Interviewer: The target is SixA, a phosphohistidine phosphatase from Betaproteobacteria: MDLVLWRHAEAEDGFPDESRKLTDKGLKQAQKMAQWLKSRIPENTRIVVSPTKRTQQTAAALTTKFETLPQIGPGATPESILTAVNWPYESDTTLIIGHQPTLGQIASLLYIGNDVGFTIRKGSIWWFNYKERNERGNAILRAVMTPDIA

The starting design is a 72-residue minibinder: NQRAANIAELKRLARKLERKLRAAKAAGRYNLSIFLKSLKLGYIRRKLKSGKLTRAEIEKYKRQLRRMIRSV

In silico complex, binder last:
Amino acid sequence: MDLVLWRHAEAEDGFPDESRKLTDKGLKQAQKMAQWLKSRIPENTRIVVSPTKRTQQTAAALTTKFETLPQIGPGATPESILTAVNWPYESDTTLIIGHQPTLGQIASLLYIGNDVGFTIRKGSIWWFNYKERNERGNAILRAVMTPDIA
Amino acid sequence: NQRAANIAELKRLARKLERKLRAAKAAGRYNLSIFLKSLKLGYIRRKLKSGKLTRAEIEKYKRQLRRMIRSV
């Protein structure tokens, strides 16, 4: 079971927060990462996106076929996000497009076993493979990619 | 009936696990094990709310909850 955590690309300042759209640089960041992801994620990947404009625009660079869930929005917790998408159950690969600090907290829990949180740069992804046996699980970090390297 | 009793037991086990997980977190034991058990609990509760559990699924989830309760 794979989990791909994608932080929205660079967004403009503004109000209200949910309406902040991507900058021109953010649009380019999203396009670069979408190209990198398209050739690498399975066709049956479940794609789940926060309702904010900036996450919706980021996802749109990859596909028009994605689910929008309020539970992925700003202020969500690691448990609330992953429970809402049923990870690690029912899908072979799940791509979540969301926000810091919560995505970094998920990555920290999976990789080092605490919720201190990693920095996930704007537009960047952290990609995990997870296997579970008898309620014991192990996550392997498969990739970290940023738009400036992709 | 049997189904109703089995669903009630499943709900009881879920509440027990929730209490143990909350206690572990309050004691500073929020690690990968506690996180993964929290995810499994959330999934089982979603399946419960669906109202569509088979007998085999109910028995499987009861076993999983009992194992997790013992290992918190």
């Amino acid at each position: 079971m794979d989990l791909v955590l994608w932080r929205h690309a660079e967004a403009e300042d503004g109000f209200p927060d949910e309406s902040r759209k991507l900058t021109d640089k953010g649009l380019k960041q999203a396009q670069k990462m979408a190209q990198w992801l398209k050739s690498r994620i399975p066709e049956n990947t479940r794609i789940v996106v926060s309702p904010t404009k900036r996450t919706q625009q980021t996802a749109a660079a990859l596909t028009t076929k994605f689910e929008t869930l309020p539970q992925i929005g700003p202020g969500a917790t690691p448990e609330s996000i992953l429970t809402a998408v049923n990870w690690p159950y029912e899908s072979d690969t799940t791509l979540i497009i969301g926000h810091q600090p919560t995505l970094g907290q998920i990555a920290s829990l999976l990789y080092i076993g605490n919720d201190v949180g990693f920095t996930i740069r704007k537009g960047s992804i952290w990609w995990f493979n997870y296997k579970e046996r008898n309620e014991r699980g192990n996550a392997i970090l498969r990739a970290v990619m940023t738009p400036d390297i992709a | 009936n049997q189904r109703a009793a089995n669903i009630a037991e499943l709900k009881r086990l879920a509440r027990k696990l929730e209490r143990k997980l909350r206690a572990a977190k309050a004691a500073g034991r929020y690690n990968l094990s506690i996180f993964l058990k929290s995810l499994k609990l959330g999934y089982i509760r979603r399946k419960l709310k669906s109202g569509k559990l088979t007998r085999a699924e109910i028995e499987k989830y009861k076993r999983q909850l009992r194992r997790m309760i013992r290992s918190v």

Where do they meet?

Designer: Mostly along the binder's second helix. It covers the target's hydrophobic Leu82, Leu109 and Leu110, its acidic Glu79, and a loop running from Asn86 to Glu90. Residues numbered above 72 are always the target's, and the rest are the binder's. All structures and outcomes here are computed, not measured in an assay.

Interviewer: Tyr30 hydrogen-bonds to target Glu79, and Arg67 forms a salt bridge with Glu135. What is the expected outcome of Tyr30→Phe + Arg67→His?

Designer: Probably diminished binding. Phe30 only grazes Gly113, His67 hydrogen-bonds to Glu132, and the binder shifts, breaking Lys25's salt bridge to Glu79. Losing the hydroxyl, the charge or both could be responsible.

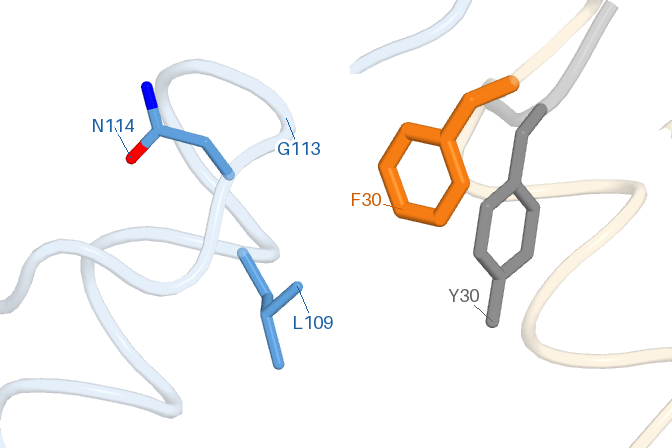
Tyr30→Phe near target Leu109, Gly113 and Asn114, with the old binder laid onto the new pose, the old side chain gray, the new one orange and target residues blue. Each close-up shows one of several predicted models, with close polar atoms joined by dashes; some don't hold up in repeat predictions, and the text doesn't count them.

Interviewer: Would Lys25→Val, at that salt bridge to Glu79, disrupt binding?

Designer: Yes, predicted binding is weaker. Val25 makes no lasting contact, and the binder sits differently. The charge pair probably helps position it.

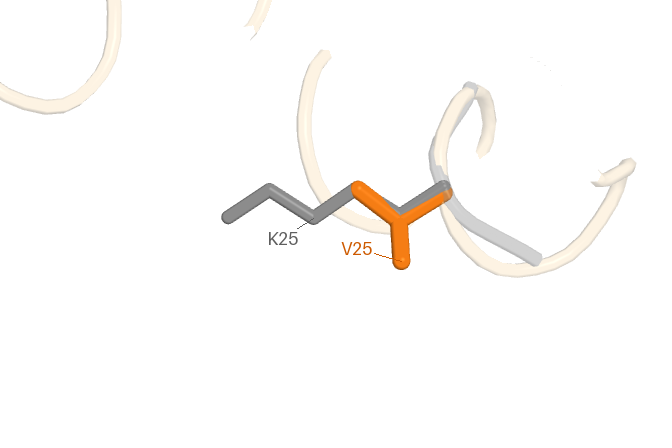
Lys25→Val, with the old binder laid onto the new pose and no target residue near enough to draw.

Interviewer: Leu32 rests against target Leu110. Is binding better after Leu32→Arg, or not?

Designer: Better, the prediction says. Arg32 hydrogen-bonds to Leu110's backbone and to Asn138, so this spot seems to reward a donor that leucine cannot supply. This becomes the current lead.

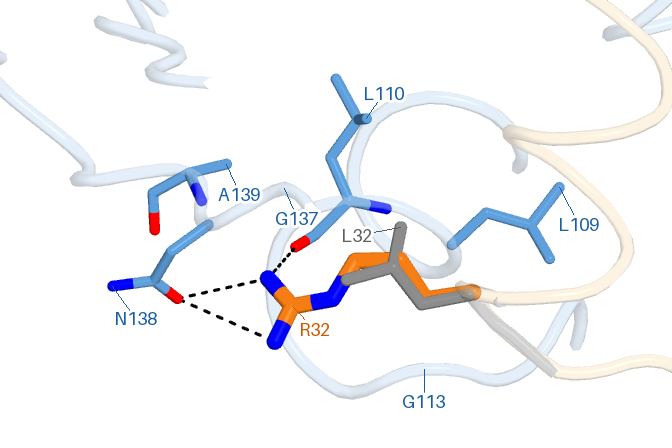
Leu32→Arg among target Leu110, Gly113 and Asn138.

Interviewer: Lys40 touches Tyr89 and pairs with Glu132, Arg46 hydrogen-bonds to Thr83's backbone and Asn86, and Tyr61 has no steady partner. How does binding shift, if at all, with Lys40→Arg + Arg46→Lys + Tyr61→His?

Designer: Predicted binding shifts upward, and all three are carried forward. Arg40 keeps its partners and adds a hydrogen bond from its backbone to Tyr89. Lys46 retains the hydrogen bonds, while His61 stays off the interface. The added bond may help, but no substitution can be credited alone.

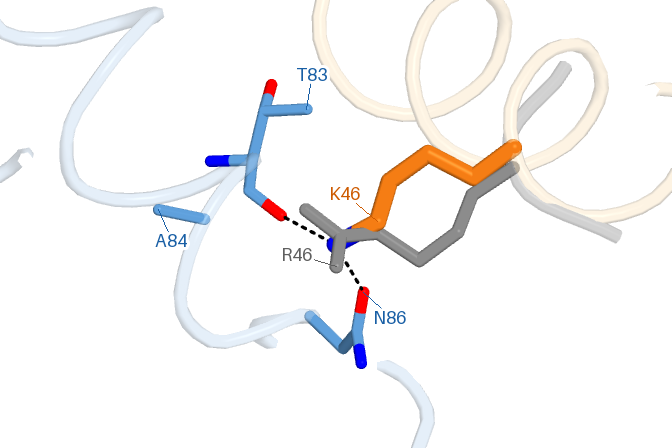
Arg46→Lys beside target Thr83, Ala84 and Asn86.

Interviewer: Arg32 now bonds to the backbone of Leu110 and Tyr111. What should we expect from Arg32→Gln?

Designer: Probably unchanged binding, so arginine stays. Gln32 still bonds to Leu110's backbone, suggesting that hydrogen bonding matters more here than charge.

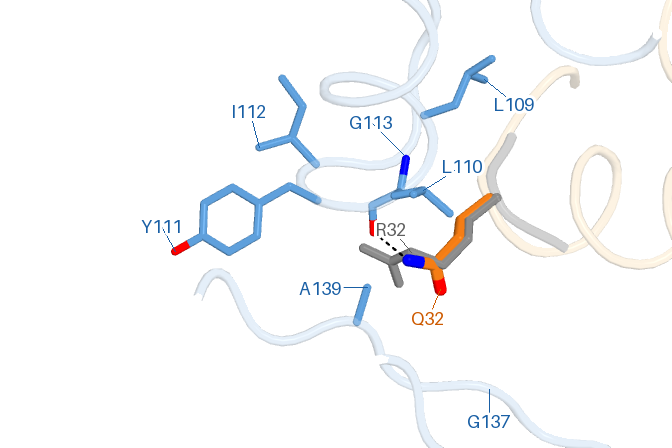
Arg32→Gln near target Leu110, Tyr111 and Gly113.

Interviewer: Lys25 pairs with Glu79, Leu39 lies against Leu82 and Trp87, and Arg40 holds Tyr89 and Glu132. Would Lys25→Leu + Leu39→Asn + Arg40→Leu disrupt binding?

Designer: Yes, severely in the prediction, which finds no reliable placement for the binder. The step removes salt-bridging charges and puts a polar group against a hydrophobic patch. Any of these could contribute.

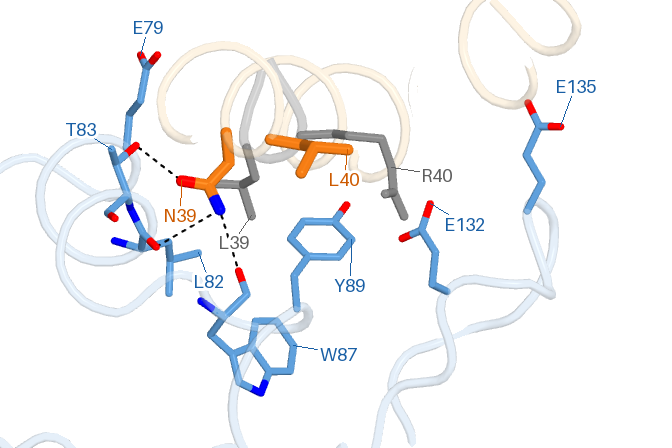
Leu39→Asn + Arg40→Leu with target Leu82, Trp87, Tyr89 and Glu132.

Interviewer: Tyr30 contacts Glu79 and Asp115, Asn31 brushes Leu109 and Gly113, and Tyr43 lies along Asn86, Tyr89 and Glu90, hydrogen-bonding to the last. Is binding better after Tyr30→Phe + Asn31→His + Tyr43→Phe?

Designer: No, it is predicted to be far worse. Phe30 stays against Glu79 without the hydrogen bond, His31 remains peripheral, and Phe43 keeps only Tyr89. The missing hydroxyls are plausible causes, though this step cannot separate them from His31.

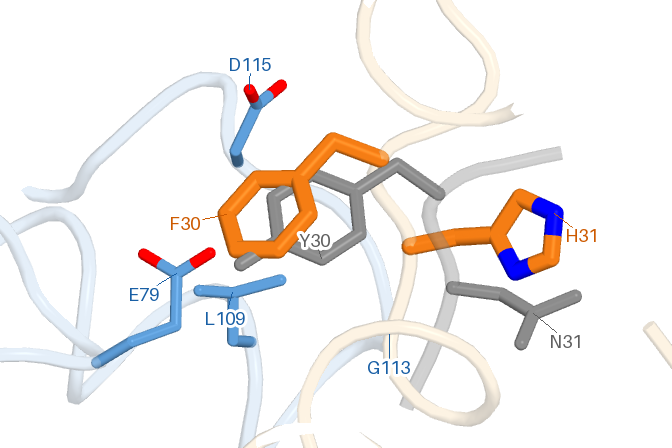
Tyr30→Phe + Asn31→His near target Glu79, Leu109, Gly113 and Asp115.

Interviewer: Phe35 nestles among Pro78, Glu79, Leu82, Leu109 and Leu110. Arg40 holds Tyr89 and Glu132, and Lys46 bonds to Thr83 and Asn86. Which way does binding move with Phe35→Pro + Arg40→Tyr + Lys46→Ala?

Designer: Sharply downward in the model, with no trustworthy bound arrangement. Proline removes a broadly contacting ring and may distort the helix, but the other substitutions also strip away polar links.

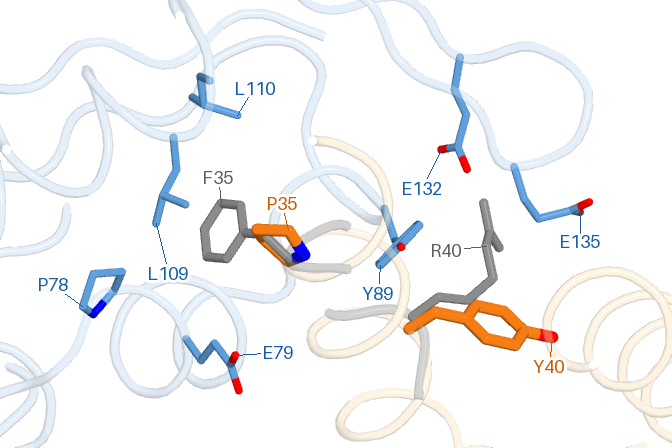
Phe35→Pro + Arg40→Tyr, laid onto the earlier design's pose, near target Pro78, Tyr89, Leu109 and Glu132.

Interviewer: Leu36 touches Tyr130 and Gly137, while Gln64 skims Glu135. What is the expected outcome of Leu36→Met + Gln64→His?

Designer: Probably improved binding, and both join the current lead. Met36 contacts Pro88 and Tyr130, Leu39 now meets Glu79, and His64 still only skims Glu135. Flexible methionine may fit this nonpolar surface better, though it is not tested alone.

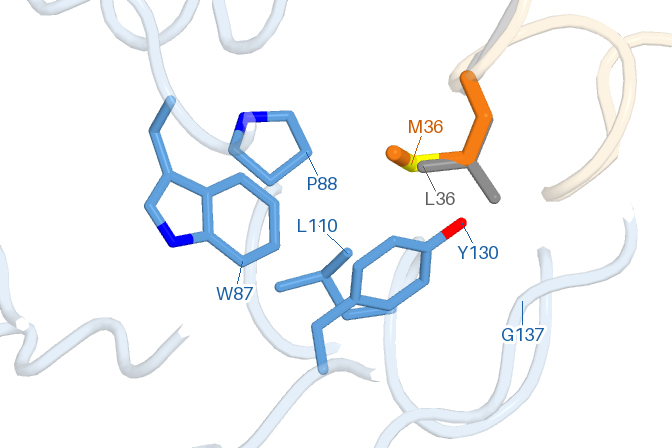
Leu36→Met among target Trp87, Pro88, Tyr130 and Gly137.

Interviewer: Ser38 touches Glu79, Leu39 touches Glu79 and Leu82, and Gly42 grazes Thr83. Would Ser38→Asn + Leu39→Phe + Gly42→Asn disrupt binding?

Designer: Yes, predicted binding falls steeply, and the binder's placement becomes uncertain. All three residues grow on a helix face close to the target, so crowding is a possible reason.

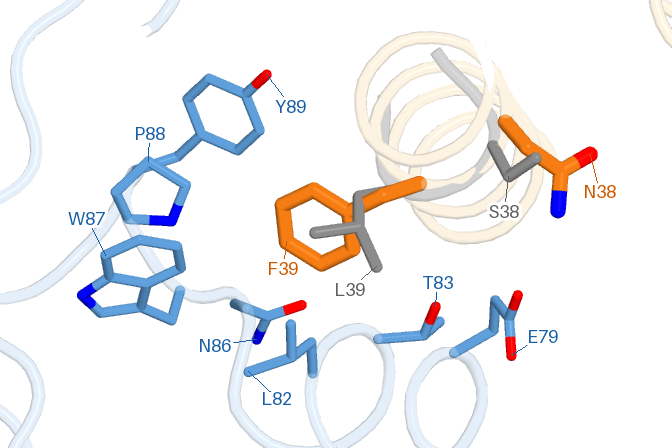
Ser38→Asn + Leu39→Phe near target Glu79, Leu82, Thr83 and Trp87.

Interviewer: Tyr43 still spans Asn86, Tyr89 and Glu90. Is binding better after Tyr43→Lys alone?

Designer: No, the prediction is far worse. Lys43 touches only Tyr89. Arg40 loses its backbone bond to Tyr89, Lys46 its bond to Asn86, and Lys47 its salt bridge to Glu90. Tyrosine's ring and hydroxyl appear to seat this whole stretch against the loop, which a positive charge does not achieve despite the nearby glutamate.

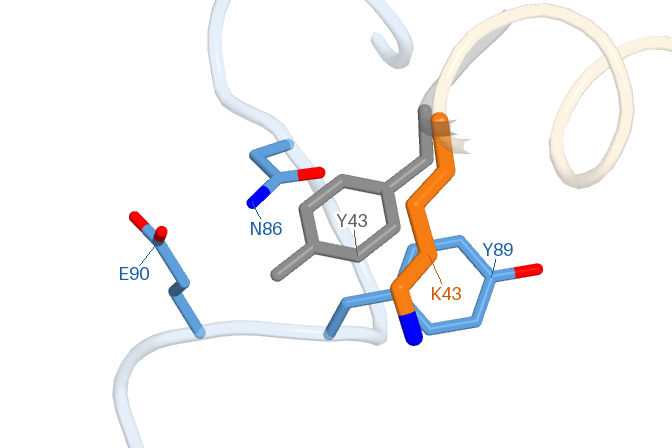
Tyr43→Lys beside target Asn86, Tyr89 and Glu90.

Interviewer: Asn31 brushes Gly113, Leu39 meets Glu79 and Leu82, and Tyr43 lies along that loop. How does binding shift with Asn31→Asp + Leu39→Phe + Tyr43→Phe?

Designer: The model shifts it far downward. Asp31 stays marginal, Phe39 contacts Leu82, Trp87 and Pro88, and Met36 loses Pro88. Phe43 cannot hydrogen-bond to Glu90. That bond disappears with every replacement of Tyr43, although the bulkier Phe39 or the new charge could also hurt.

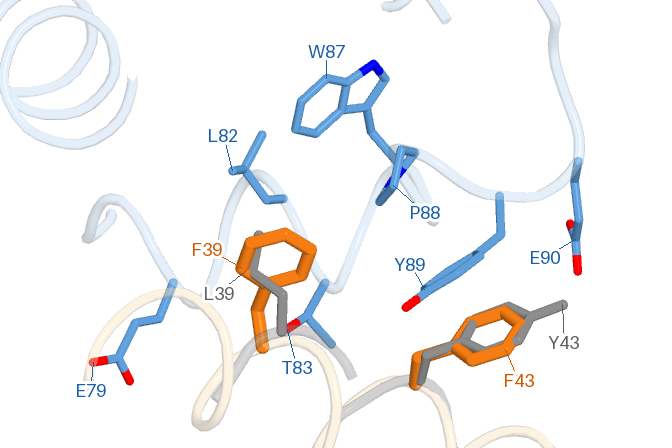
Leu39→Phe + Tyr43→Phe among target Leu82, Trp87, Pro88, Tyr89 and Glu90.

Interviewer: Arg67, in the third helix, lies against Glu135 and forms a salt bridge with it. What is expected of Arg67→Tyr?

Designer: Probably unchanged binding, and the current lead stands. Tyr67 keeps the contact without the charge. That salt bridge seems dispensable, which makes Phe30 the likelier culprit in the first step.

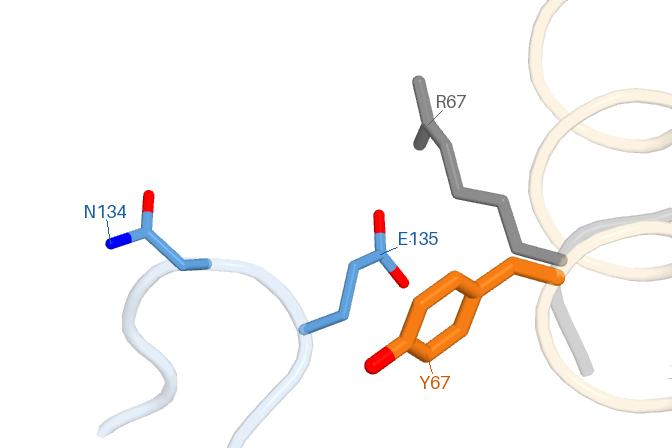
Arg67→Tyr beside target Asn134 and Glu135.

Interviewer: Ala4 has no steady target contact, and Gly42 grazes Thr83. Would Ala4→Ser + Gly42→Ala disrupt binding?

Designer: No, predicted binding looks undisturbed, and neither is kept. Ser4 stays off the interface. Ala42 settles against Thr83, while Lys46 loses a bond to Ala84's backbone. A methyl group apparently fits, with no net benefit.

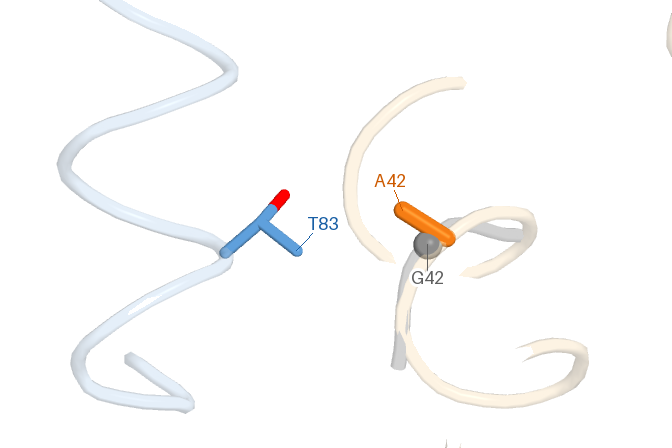
Gly42→Ala beside target Thr83.

Interviewer: His64 skims Glu135, and Arg70 has no regular partner. Is binding better after His64→Gln + Arg70→Ala?

Designer: Not better; the prediction is about the same, so the current lead stays. Gln64 rests against Glu135, and Ala70 makes no lasting contact. Since restoring glutamine seems to cost little, Met36 probably explains the earlier gain.

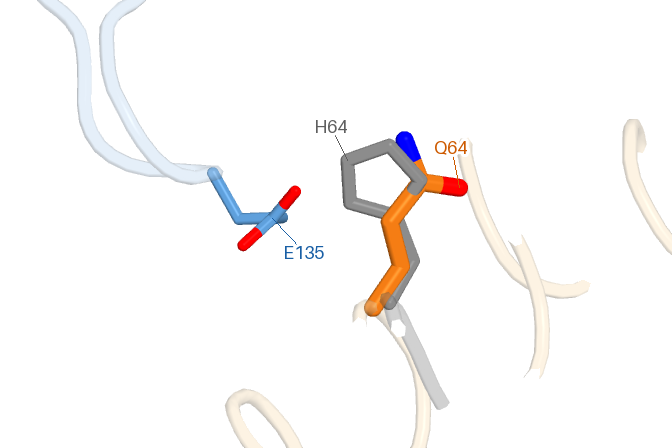
His64→Gln beside target Glu135.

Interviewer: Asn31, in the loop before the second helix, brushes Gly113. Does Asn31→Leu shift binding?

Designer: It shifts downward in the prediction. Leu31 makes the same faint contact, and Arg32 even gains a backbone-to-backbone hydrogen bond with Gly113. The contacts do not explain the loss.

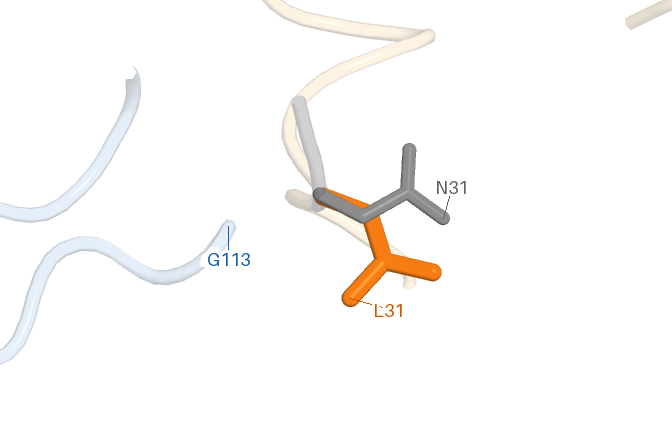
Asn31→Leu beside target Gly113.

Interviewer: Which design comes out best overall?

Designer: The one carrying Leu32→Arg + Leu36→Met + Lys40→Arg + Arg46→Lys + Tyr61→His + Gln64→His. It has a confidently modelled interface and is predicted to bind far better than the start.

Its sequence is: NQRAANIAELKRLARKLERKLRAAKAAGRYNRSIFMKSLRLGYIRKKLKSGKLTRAEIEKHKRHLRRMIRSV

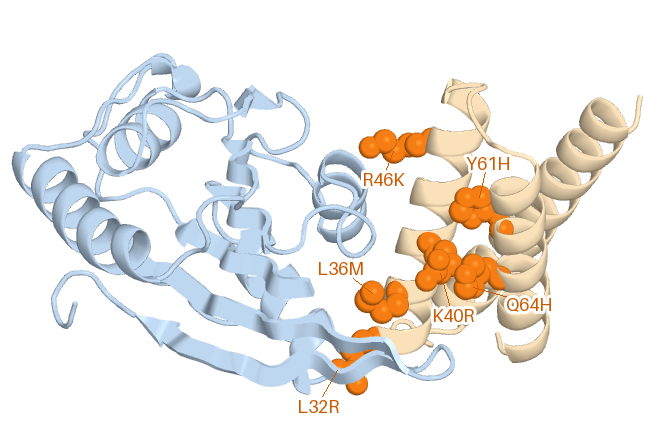
The final complex, with the target pale blue, the binder pale orange and side chains that differ from the start as orange spheres.

Interviewer: What does this target want from a binder?

Designer: The predictions favor a helix with a hydrophobic middle and polar anchors around it. In the middle, Phe35 and Leu39 cover target Leu82 and its neighbors, and Met36 reaches Pro88 and Tyr130. The evidence for these comes from contacts and combined substitutions.

Single substitutions support tyrosine at 43 against the Asn86–Glu90 loop, lysine at 25 for Glu79, and a hydrogen-bond donor, arginine or glutamine, at 32 for Leu110's backbone. Less directly, the predictions favor Tyr30's hydroxyl toward Glu79, Arg40 for Tyr89 and Glu132, and Lys46 for Thr83 and Asn86. Positions 64 and 67 look more tolerant.

They argue against removing Glu79's polar partners, replacing Tyr43, enlarging positions 38, 39 and 42 together, or putting proline in the binding helix. They also favor keeping Asn31, even though it hardly meets the target.